Scientist: The target is 2,3-dihydro-2,3-dihydroxybenzoate dehydrogenase from Betaproteobacteria, possibly just one domain of it.

Target sequence: MVGLDFTGQCVWVTGAAQGIGQEVARRFVEAGARVIALDLKFNSPAARGGVLRELPLDIRDANAVAALCRRLAEEDALPDVLVNAAGVLRLGAFDALSIDDWQQCLAVNVSGPFYLLRALMPHFKARRAGAIVNVASNAATCRA

Starting design, a 93-residue minibinder: SMRKLSFEELERAAKRVIDDPGNQDKNIDALLASMQSVLQNAPSEEIVFRLNEVAGVAKKILMKRLRGEKPTEEDRRELERALERVRRAVEAA

Co-folded model of the target and the binder:
């Protein structure tokens, strides 16, 4: 099978500190992309590959999203591909902590993609190109 | 009851996503707050599932509006059906 080639492309991945988002970010790096990994915080060094940037961002914060997008526009680092992997819901037993965890995940899943797309839409329109991938499209699944 | 009041707040907040697109930051905040209130007053796995359905439909409508597309009558009906499923789950709890 021929491998995918994203050489020369910039890819943003939200939720990239762990889980599916981290795996997606790693796969894009392996495919030759410059990857900007976005999450609340990063506890470990980035995967080796020389083109992965790990930037903290709370995508629930509209002002923080807009500020980061402006900064990265100045660096010619706005995305060709945006991957929304933050906010994949997995819930355990219900209690006060579980409800709060669910609400925050939901905010990430609703607010984050909205704020990011709003900030990036002029860029995608000006290029008449770009792809948006939503990993959490059926995040209505929950567990007892 | 608090369960009924919290559902009514959710219904209003969700419908503003369609009806008041000039205030989507505020609409998103109200939607998320009202969903938390519904779950706090009627905690169950069923209600989580139904709230996630409302959130999914609302998100679709938010993204359409941002792209300059108008929500359709089917989008409105889909939202109303998802809200009705929450109402039924709250009433059964």
């Amino acid at each position: 099978m021929v491998g995918l080639d994203f050489t020369g492309q910039c890819v943003w991945v939200t939720g990239a500190a762990q889980g599916i988002g981290q795996e997606v970010a790693r796969r894009f790096v392996e495919a030759g992309a410059r990857v900007i990994a976005l999450d609340l915080k990063f506890n470990s060094p980035a995967a080796r590959g020389g083109v992965l940037r790990e930037l903290p961002l709370d995508i629930r914060d509209a002002n923080a999203v807009a500020a980061l997008c402006r900064r990265l526009a100045e660096e010619d680092a706005l995305p060709d591909v945006l991957v929304n992997a933050a906010g994949v819901l997995r819930l355990g037993a219900f209690d006060a902590l579980s409800i709060d965890d669910w609400q925050q995940c939901l905010a990430v899943n609703v607010s984050g993609p909205f704020y990011l797309l709003r900030a990036l839409m002029p860029h995608f329109k000006a290029r008449r190109a770009g792809a948006i991938v939503n990993v959490a499209s059926n995040a209505a699944t929950c567990r007892a | 009851s608090m369960r009924k009041l919290s559902f009514e707040e959710l219904e209003r907040a969700a419908k503003r996503v369609i009806d008041d697109p000039g205030n989507q930051d505020k609409n998103i905040d109200a939607l998320l707050a009202s969903m938390q209130s519904v779950l706090q007053n009627a905690p169950s796995e069923e209600i989580v599932f139904r709230l996630n359905e409302v959130a999914g439909v609302a998100k679709k409508i938010l993204m359409k509006r941002l792209r300059g597309e108008k929500p359709t009558e089917e989008d409105r009906r889909e939202l109303e059906r998802a809200l009705e499923r929450v109402r039924r789950a709250v009433e059964a709890a």

All structures and all shifts in binding discussed here are computed predictions, not measurements.

The first variant has valine in place of Met63, in the binder's third helix. How does it fare?

Colleague: Predicted binding is sharply reduced, so the edit is dropped. Met63 packs against the target's Pro113, Phe114 and Leu117, whereas the valine variant has no reliable predicted placement on the target. Valine is shorter, so it probably fills less of this greasy patch.

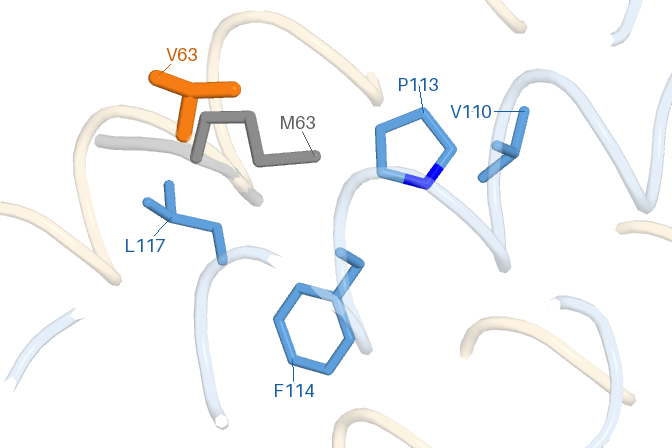
Valine in place of Met63, laid onto the earlier design's pose, near the target's Val110, Pro113, Phe114 and Leu117; the old side chain is gray, the new one orange and the target's residues blue. These views use one predicted model apiece and draw its polar contacts as dashes; the description keeps to bonds found in a majority of the models.

Scientist: Next is isoleucine in place of Leu39, in the second helix. What does that do?

Colleague: It leaves predicted binding reduced, and Leu39 stays. That leucine sits against the target's Ile99 and Trp102. With isoleucine, the model cannot settle on a docked position. The two side chains are equally large and greasy, so the difference probably lies in shape: isoleucine branches closer to the backbone.

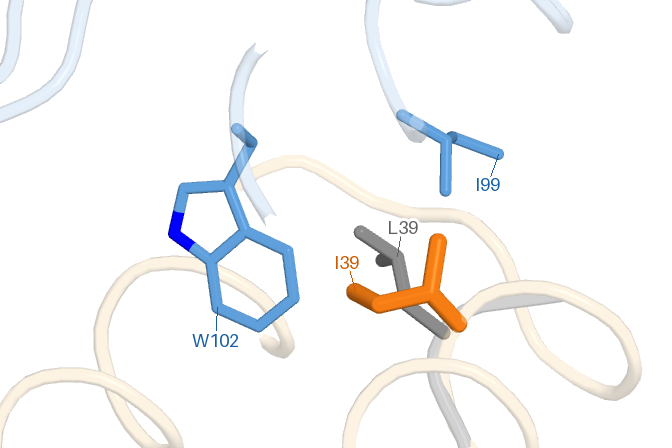
Isoleucine in place of Leu39, laid onto the earlier design's pose, with the target's Ile99 and Trp102.

Scientist: What about proline in place of Leu66, in helix three?

Colleague: Predicted binding drops sharply, and the edit goes no further. Leu66 covers the target's Phe114, Leu117 and Arg118; the proline variant gives no trustworthy pose. Proline disrupts helices, so the likely damage is to the helix as well as to the lost leucine contacts.

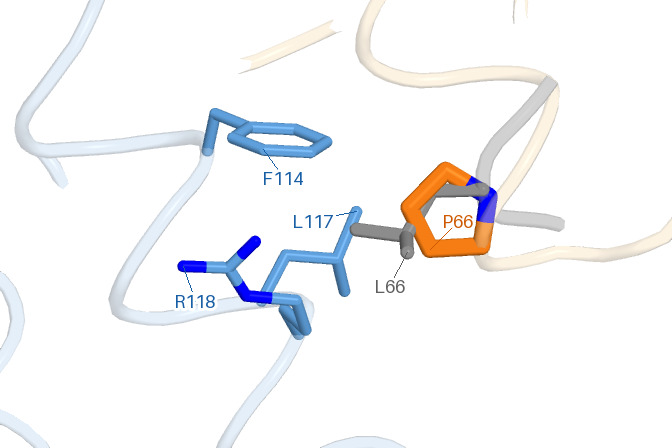
Proline in place of Leu66, near the target's Phe114, Leu117 and Arg118.

Scientist: Back to position 63, this time with phenylalanine in place of Met63.

Colleague: Predicted binding is improved, and Phe63 is carried forward. It touches the same three target residues as methionine did: Pro113, Phe114 and Leu117. The contact list therefore doesn't explain the gain, though a broad aromatic ring plausibly suits a patch that includes another aromatic residue.

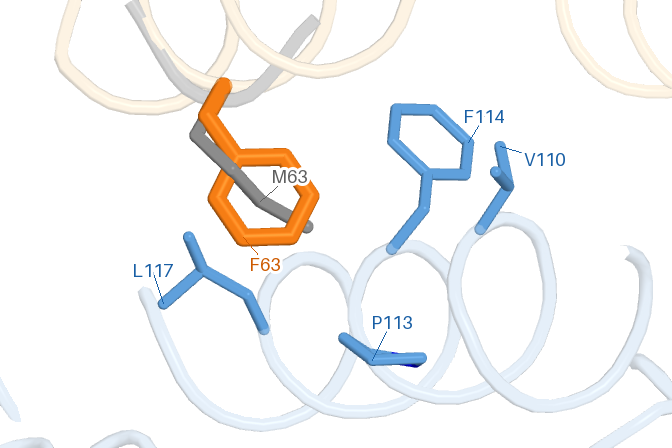
Phenylalanine in place of Met63, with the target's Val110, Pro113, Phe114 and Leu117.

Scientist: Now alanine in place of Met35, in helix two.

Colleague: That variant has sharply reduced predicted binding, so Met35 is kept. Met35 lies against the target's Trp102. Alanine leaves the complex without a dependable pose, presumably because its tiny side chain cannot cover the tryptophan.

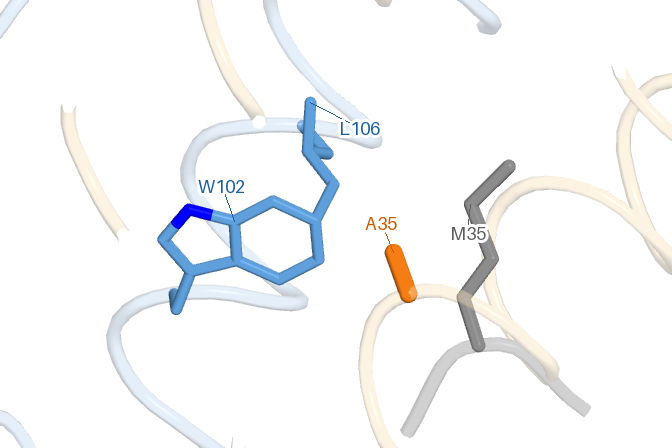
Alanine in place of Met35, near the target's Trp102 and Leu106.

Scientist: And methionine in place of Val48, in helix three?

Colleague: Here predicted binding is improved, and Met48 joins the best design so far. Val48 touches the target's Trp102; Met48 keeps that contact and adds Phe94. The longer side chain probably reaches more of the greasy surface.

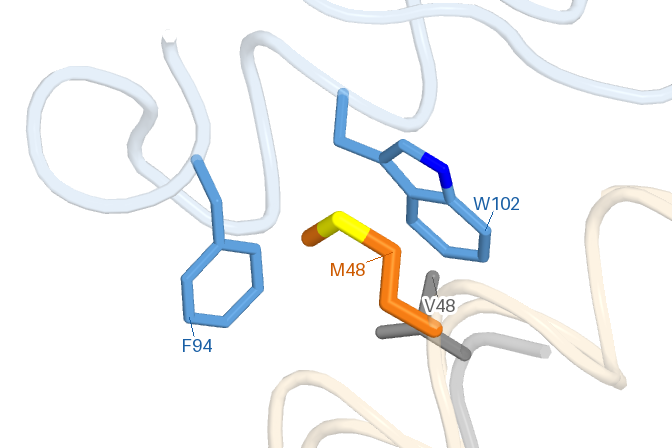
Methionine in place of Val48, with the target's Phe94 and Trp102.

Scientist: The next variant combines three edits in helix two: glutamate in place of Asp25, leucine in place of Ile28 and arginine in place of Gln36.

Colleague: Together they give improved predicted binding, and all three are carried forward. Glu25 keeps aspartate's salt bridge with the target's Arg118 and also packs on Phe114 and Tyr115. Leu28 adds Val110 to isoleucine's contacts with Ser111 and Phe114. Arg36 still touches Gln103, and gains Ile99 and a salt bridge with Asp100. Elsewhere, the binder's Leu32 loses its contact with Ala107. The new charge pairing may help, but nothing here separates the three contributions.

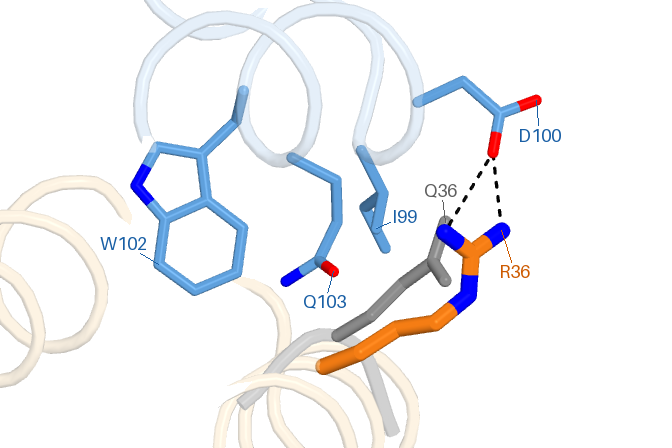
Arginine in place of Gln36, one of three edits in this variant, with the target's Ile99, Asp100, Trp102 and Gln103.

Scientist: What happens with phenylalanine in place of Leu62, in helix three?

Colleague: Predicted binding is essentially unchanged, so Leu62 remains. Leucine only grazes the target's Phe114, while phenylalanine packs against it properly. Meanwhile the binder's Leu28 loses its contact with Val110, which may offset the gain.

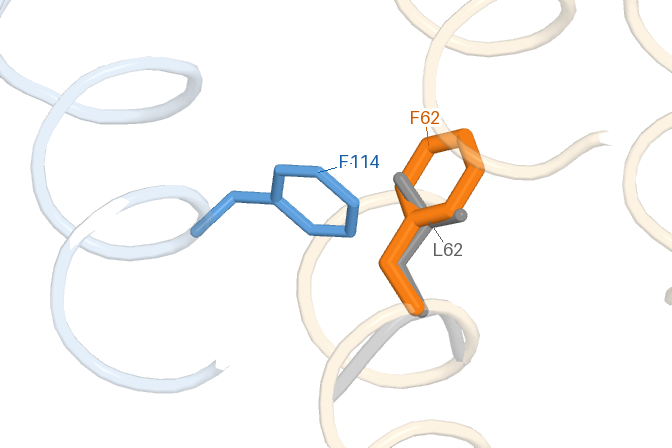
Phenylalanine in place of Leu62, near the target's Phe114.

Scientist: Then tyrosine in place of Lys59, also in helix three.

Colleague: Predicted binding is reduced, and Lys59 stays. The lysine side chain hydrogen-bonds to the backbone of the target's Asn109 and rests on Val110. Tyrosine keeps Val110, adds Pro113 and bonds to Asn134 instead, but gives up the Asn109 bond. Losing that bond may cost more than the new contacts return.

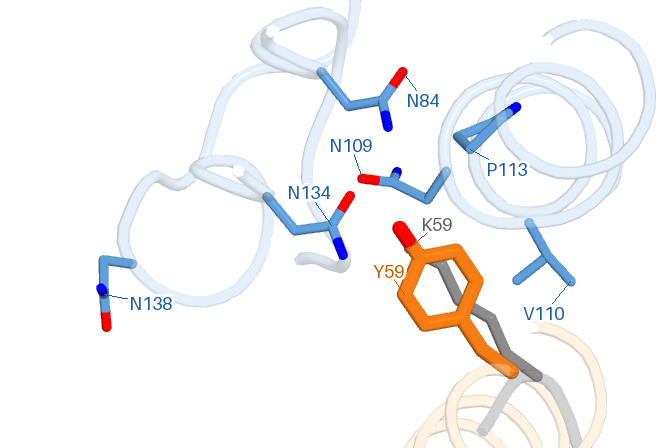
Tyrosine in place of Lys59, with the target's Asn84, Asn109, Val110, Pro113, Asn134 and Asn138.

Scientist: Another triple: methionine in place of Gln24, methionine in place of Asp29 and proline in place of Met48.

Colleague: This variant has reduced predicted binding, and none of the three is kept. Met24 packs on the target's Phe114 just as glutamine does. Asp29 only brushes Tyr115, and Met29 has no lasting contact. Pro48 holds on to Phe94 and Trp102 but loses Leu97. Nearby, Glu45 loses Phe94, while Lys59 gains Pro113. Proline inside a helix is a plausible culprit, though the combination doesn't prove it.

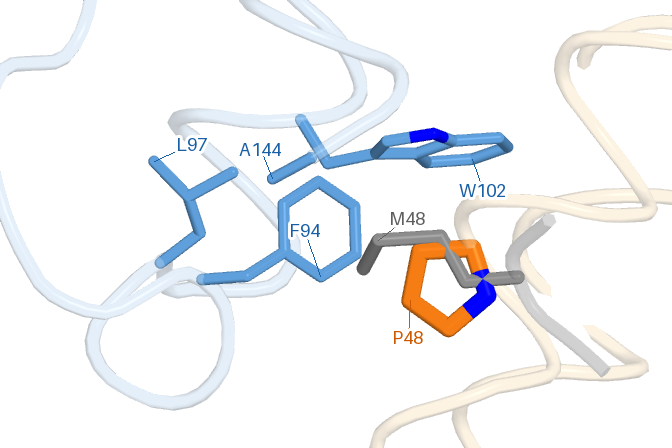
Proline in place of Met48, one of three edits in this variant, with the target's Phe94, Leu97, Trp102 and Ala144.

Scientist: How about phenylalanine in place of Gln24, methionine in place of Leu32 and aspartate in place of Glu45, all at once?

Colleague: Predicted binding is reduced again, and the best design so far stands. Phe24 keeps glutamine's contact with Phe114. Met32 matches leucine, with its backbone hydrogen bond to the target's Gln103 and its packing on Leu106. Asp45, however, hardly reaches Phe94, which Glu45 packs against, and the unedited Met35 loses Trp102. The shorter acid may contribute, but the edits can't be told apart.

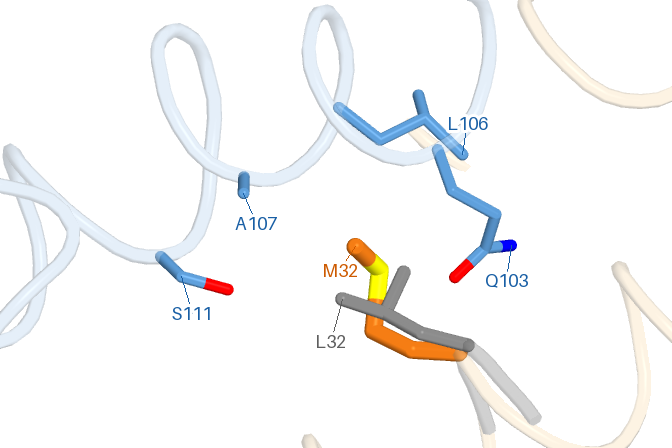
Methionine in place of Leu32, one of three edits in this variant, with the target's Gln103, Leu106, Ala107 and Ser111.

Scientist: Position 32 once more, by itself: tyrosine in place of Leu32.

Colleague: That leaves predicted binding about unchanged, and Leu32 is retained. Tyr32 still packs on Leu106, adds Ala107, and hydrogen-bonds to both the side chain and the backbone of Ser111. In exchange, the backbone bond to Gln103 disappears and Leu28 loses Val110 and Phe114, although Glu25 picks up Ala62. Gains and losses seem to cancel.

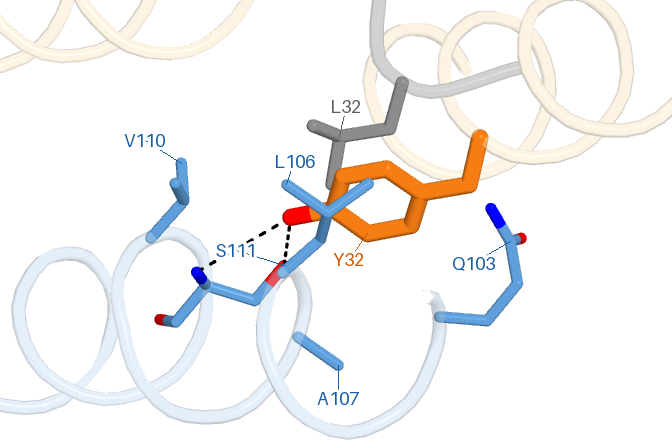
Tyrosine in place of Leu32, with the target's Gln103, Leu106, Ala107, Val110 and Ser111.

Scientist: Next, aspartate in place of Glu25, arginine in place of Phe63 and alanine in place of Arg67, together.

Colleague: Predicted binding is sharply reduced, and all three are dropped. The binder moves to a different pose. Asp25 now touches Leu91 and has no salt bridge with Arg118; Arg63 sits on Ile99 rather than on Pro113, Phe114 and Leu117; Ala67 loses Arg67's faint contacts with Met121 and Lys125. A charge replacing the phenylalanine is a likely contributor, but the variant doesn't isolate it.

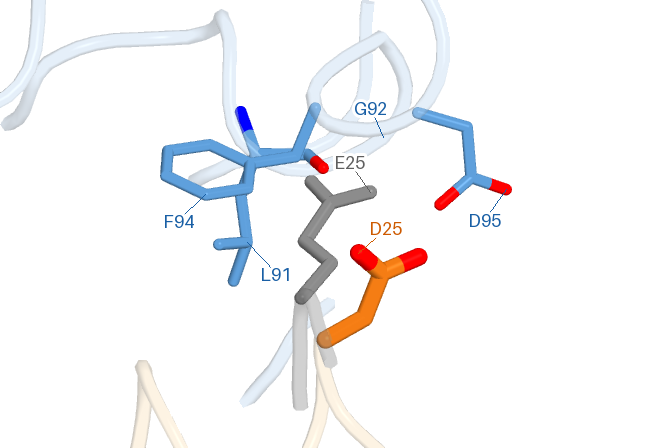
Aspartate in place of Glu25, one of three edits in this variant, with the old binder laid onto the new pose and the target's Leu91, Gly92, Phe94 and Asp95.

Scientist: What does valine in place of Ser37, in helix two, do?

Colleague: Predicted binding is unchanged, and Ser37 stays. Neither side chain has a steady contact with the target, which probably explains the indifference.

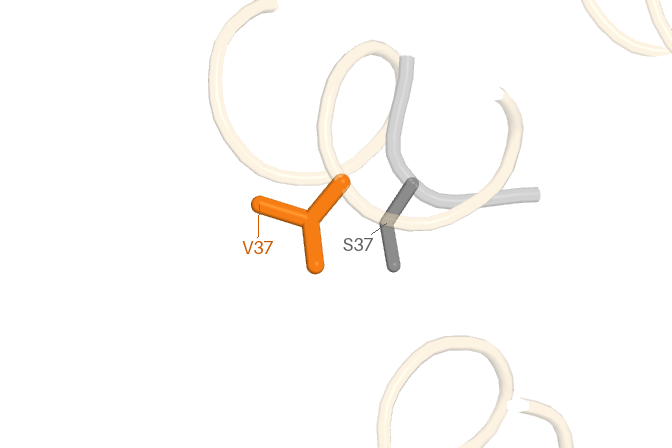
Valine in place of Ser37, with no target residue close enough to be drawn.

Scientist: And asparagine in place of Phe63, as a single edit?

Colleague: It brings a sharp reduction in predicted binding, so Phe63 is kept. The pose shifts: Asn63 hydrogen-bonds to the backbone of the target's Leu97, and the contacts with Pro113, Phe114 and Leu117 are gone. A small polar side chain is probably a poor match for that greasy patch.

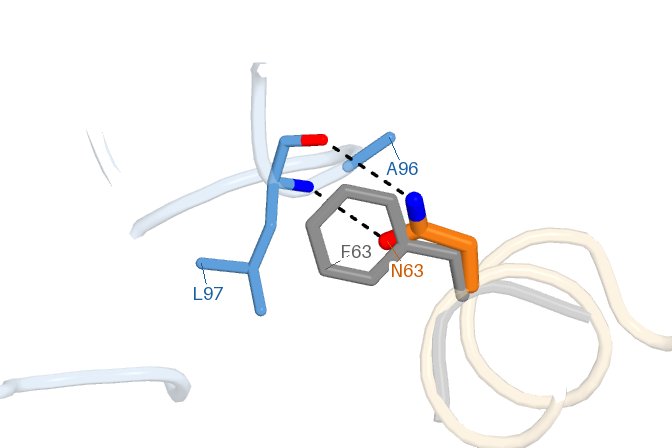
Asparagine in place of Phe63, with the old binder laid onto the new pose and the target's Ala96 and Leu97.

Scientist: Position 35 again: isoleucine in place of Met35.

Colleague: Predicted binding falls sharply here too, and Met35 remains. The methionine's contact is Trp102; the isoleucine variant yields no convincing pose. Since isoleucine is also greasy, hydrophobicity alone seems insufficient. Methionine's longer, unbranched side chain may matter.

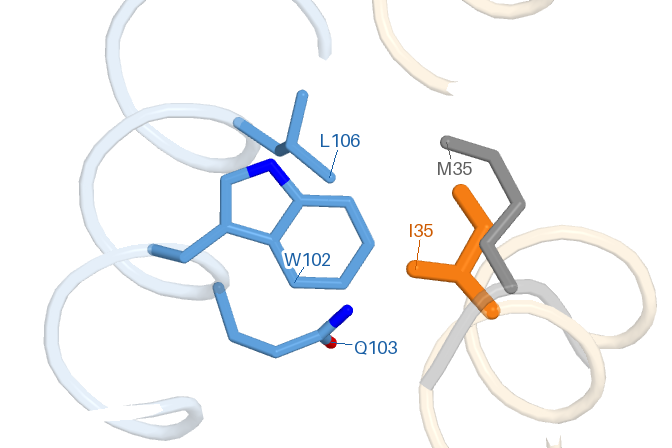
Isoleucine in place of Met35, laid onto the earlier design's pose, near the target's Trp102, Gln103 and Leu106.

Scientist: Now valine in place of Met48, restoring the original residue there.

Colleague: Predicted binding is practically unchanged, and Met48 stays. Val48 keeps Trp102 but loses Phe94 and Leu97. Methionine's earlier advantage doesn't reappear in this context, and the contacts don't say why.

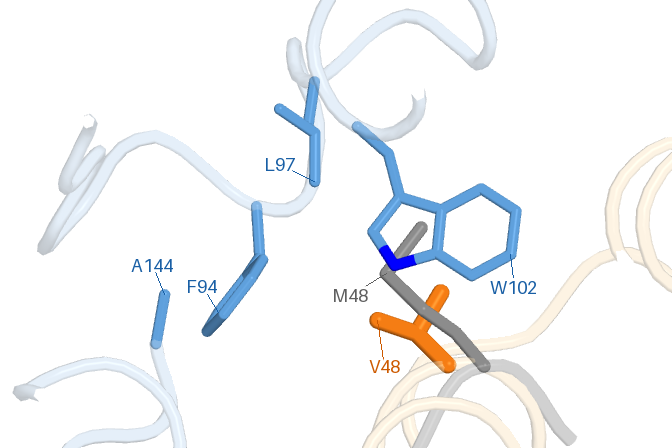
Valine in place of Met48, with the target's Phe94, Leu97, Trp102 and Ala144.

Scientist: One more triple: methionine in place of Asp29, tyrosine in place of Arg36 and lysine in place of Phe63.

Colleague: Predicted binding is sharply reduced, and none is carried forward. The pose changes again. Met29 packs on Leu89; Tyr36 lands on Pro113 and Asn134, without arginine's salt bridge to Asp100; Lys63 scarcely meets Ile99. Swapping the aromatic ring at 63 for a charge may well hurt, but the three edits remain entangled.

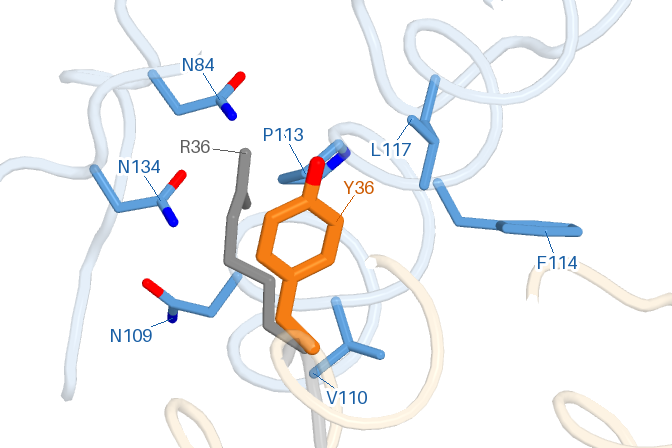
Tyrosine in place of Arg36, one of three edits in this variant, with the old binder laid onto the new pose and the target's Asn84, Asn109, Val110, Pro113, Phe114, Leu117 and Asn134.

Scientist: Which design is best overall, then?

Colleague: The one carrying Glu25, Leu28, Arg36, Met48 and Phe63. Its predicted binding is greatly improved over the starting design, with a confident modelled interface.

Final design: SMRKLSFEELERAAKRVIDDPGNQEKNLDALLASMRSVLQNAPSEEIMFRLNEVAGVAKKILFKRLRGEKPTEEDRRELERALERVRRAVEAA

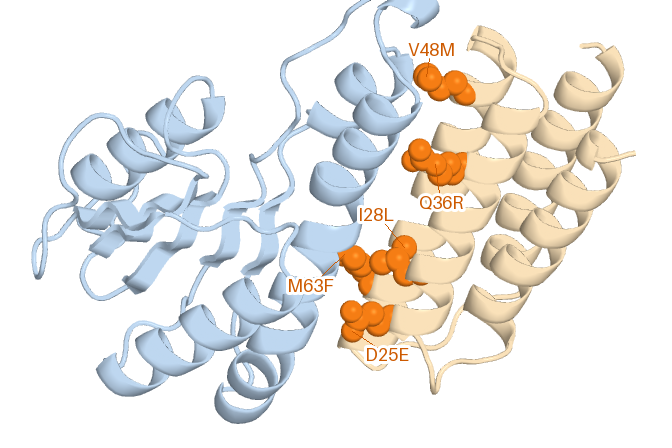
The whole final complex, with the target in pale blue, the binder in pale orange and the side chains that differ from the start as orange spheres.

Scientist: So what does this target want from a binder?

Colleague: The predictions favor two helices laying greasy side chains over the target's Trp102 and Phe114. Position 63 matters most clearly: it wants a large hydrophobic residue, with phenylalanine ahead of methionine. Valine and asparagine each fail there alone, and arginine and lysine appear only in failing combinations. Position 35 favors methionine over alanine or isoleucine, and position 39 favors leucine over isoleucine, so shape counts as well as greasiness.

At position 48, methionine or valine serves, with methionine's edge uncertain. Position 32 accepts leucine or tyrosine, and position 62 leucine or phenylalanine. Lysine is preferred to tyrosine at 59, where it bonds to Asn109.

Around the greasy center, charge should be matched: Glu25 faces Arg118 and Arg36 faces Asp100. Those two arrive together with Leu28, so their separate worth is unknown. Proline is best avoided within the helices; the evidence is clear at 66 and only suggestive at 48. Position 37, which has no steady contact, offers little to gain from the one edit tried.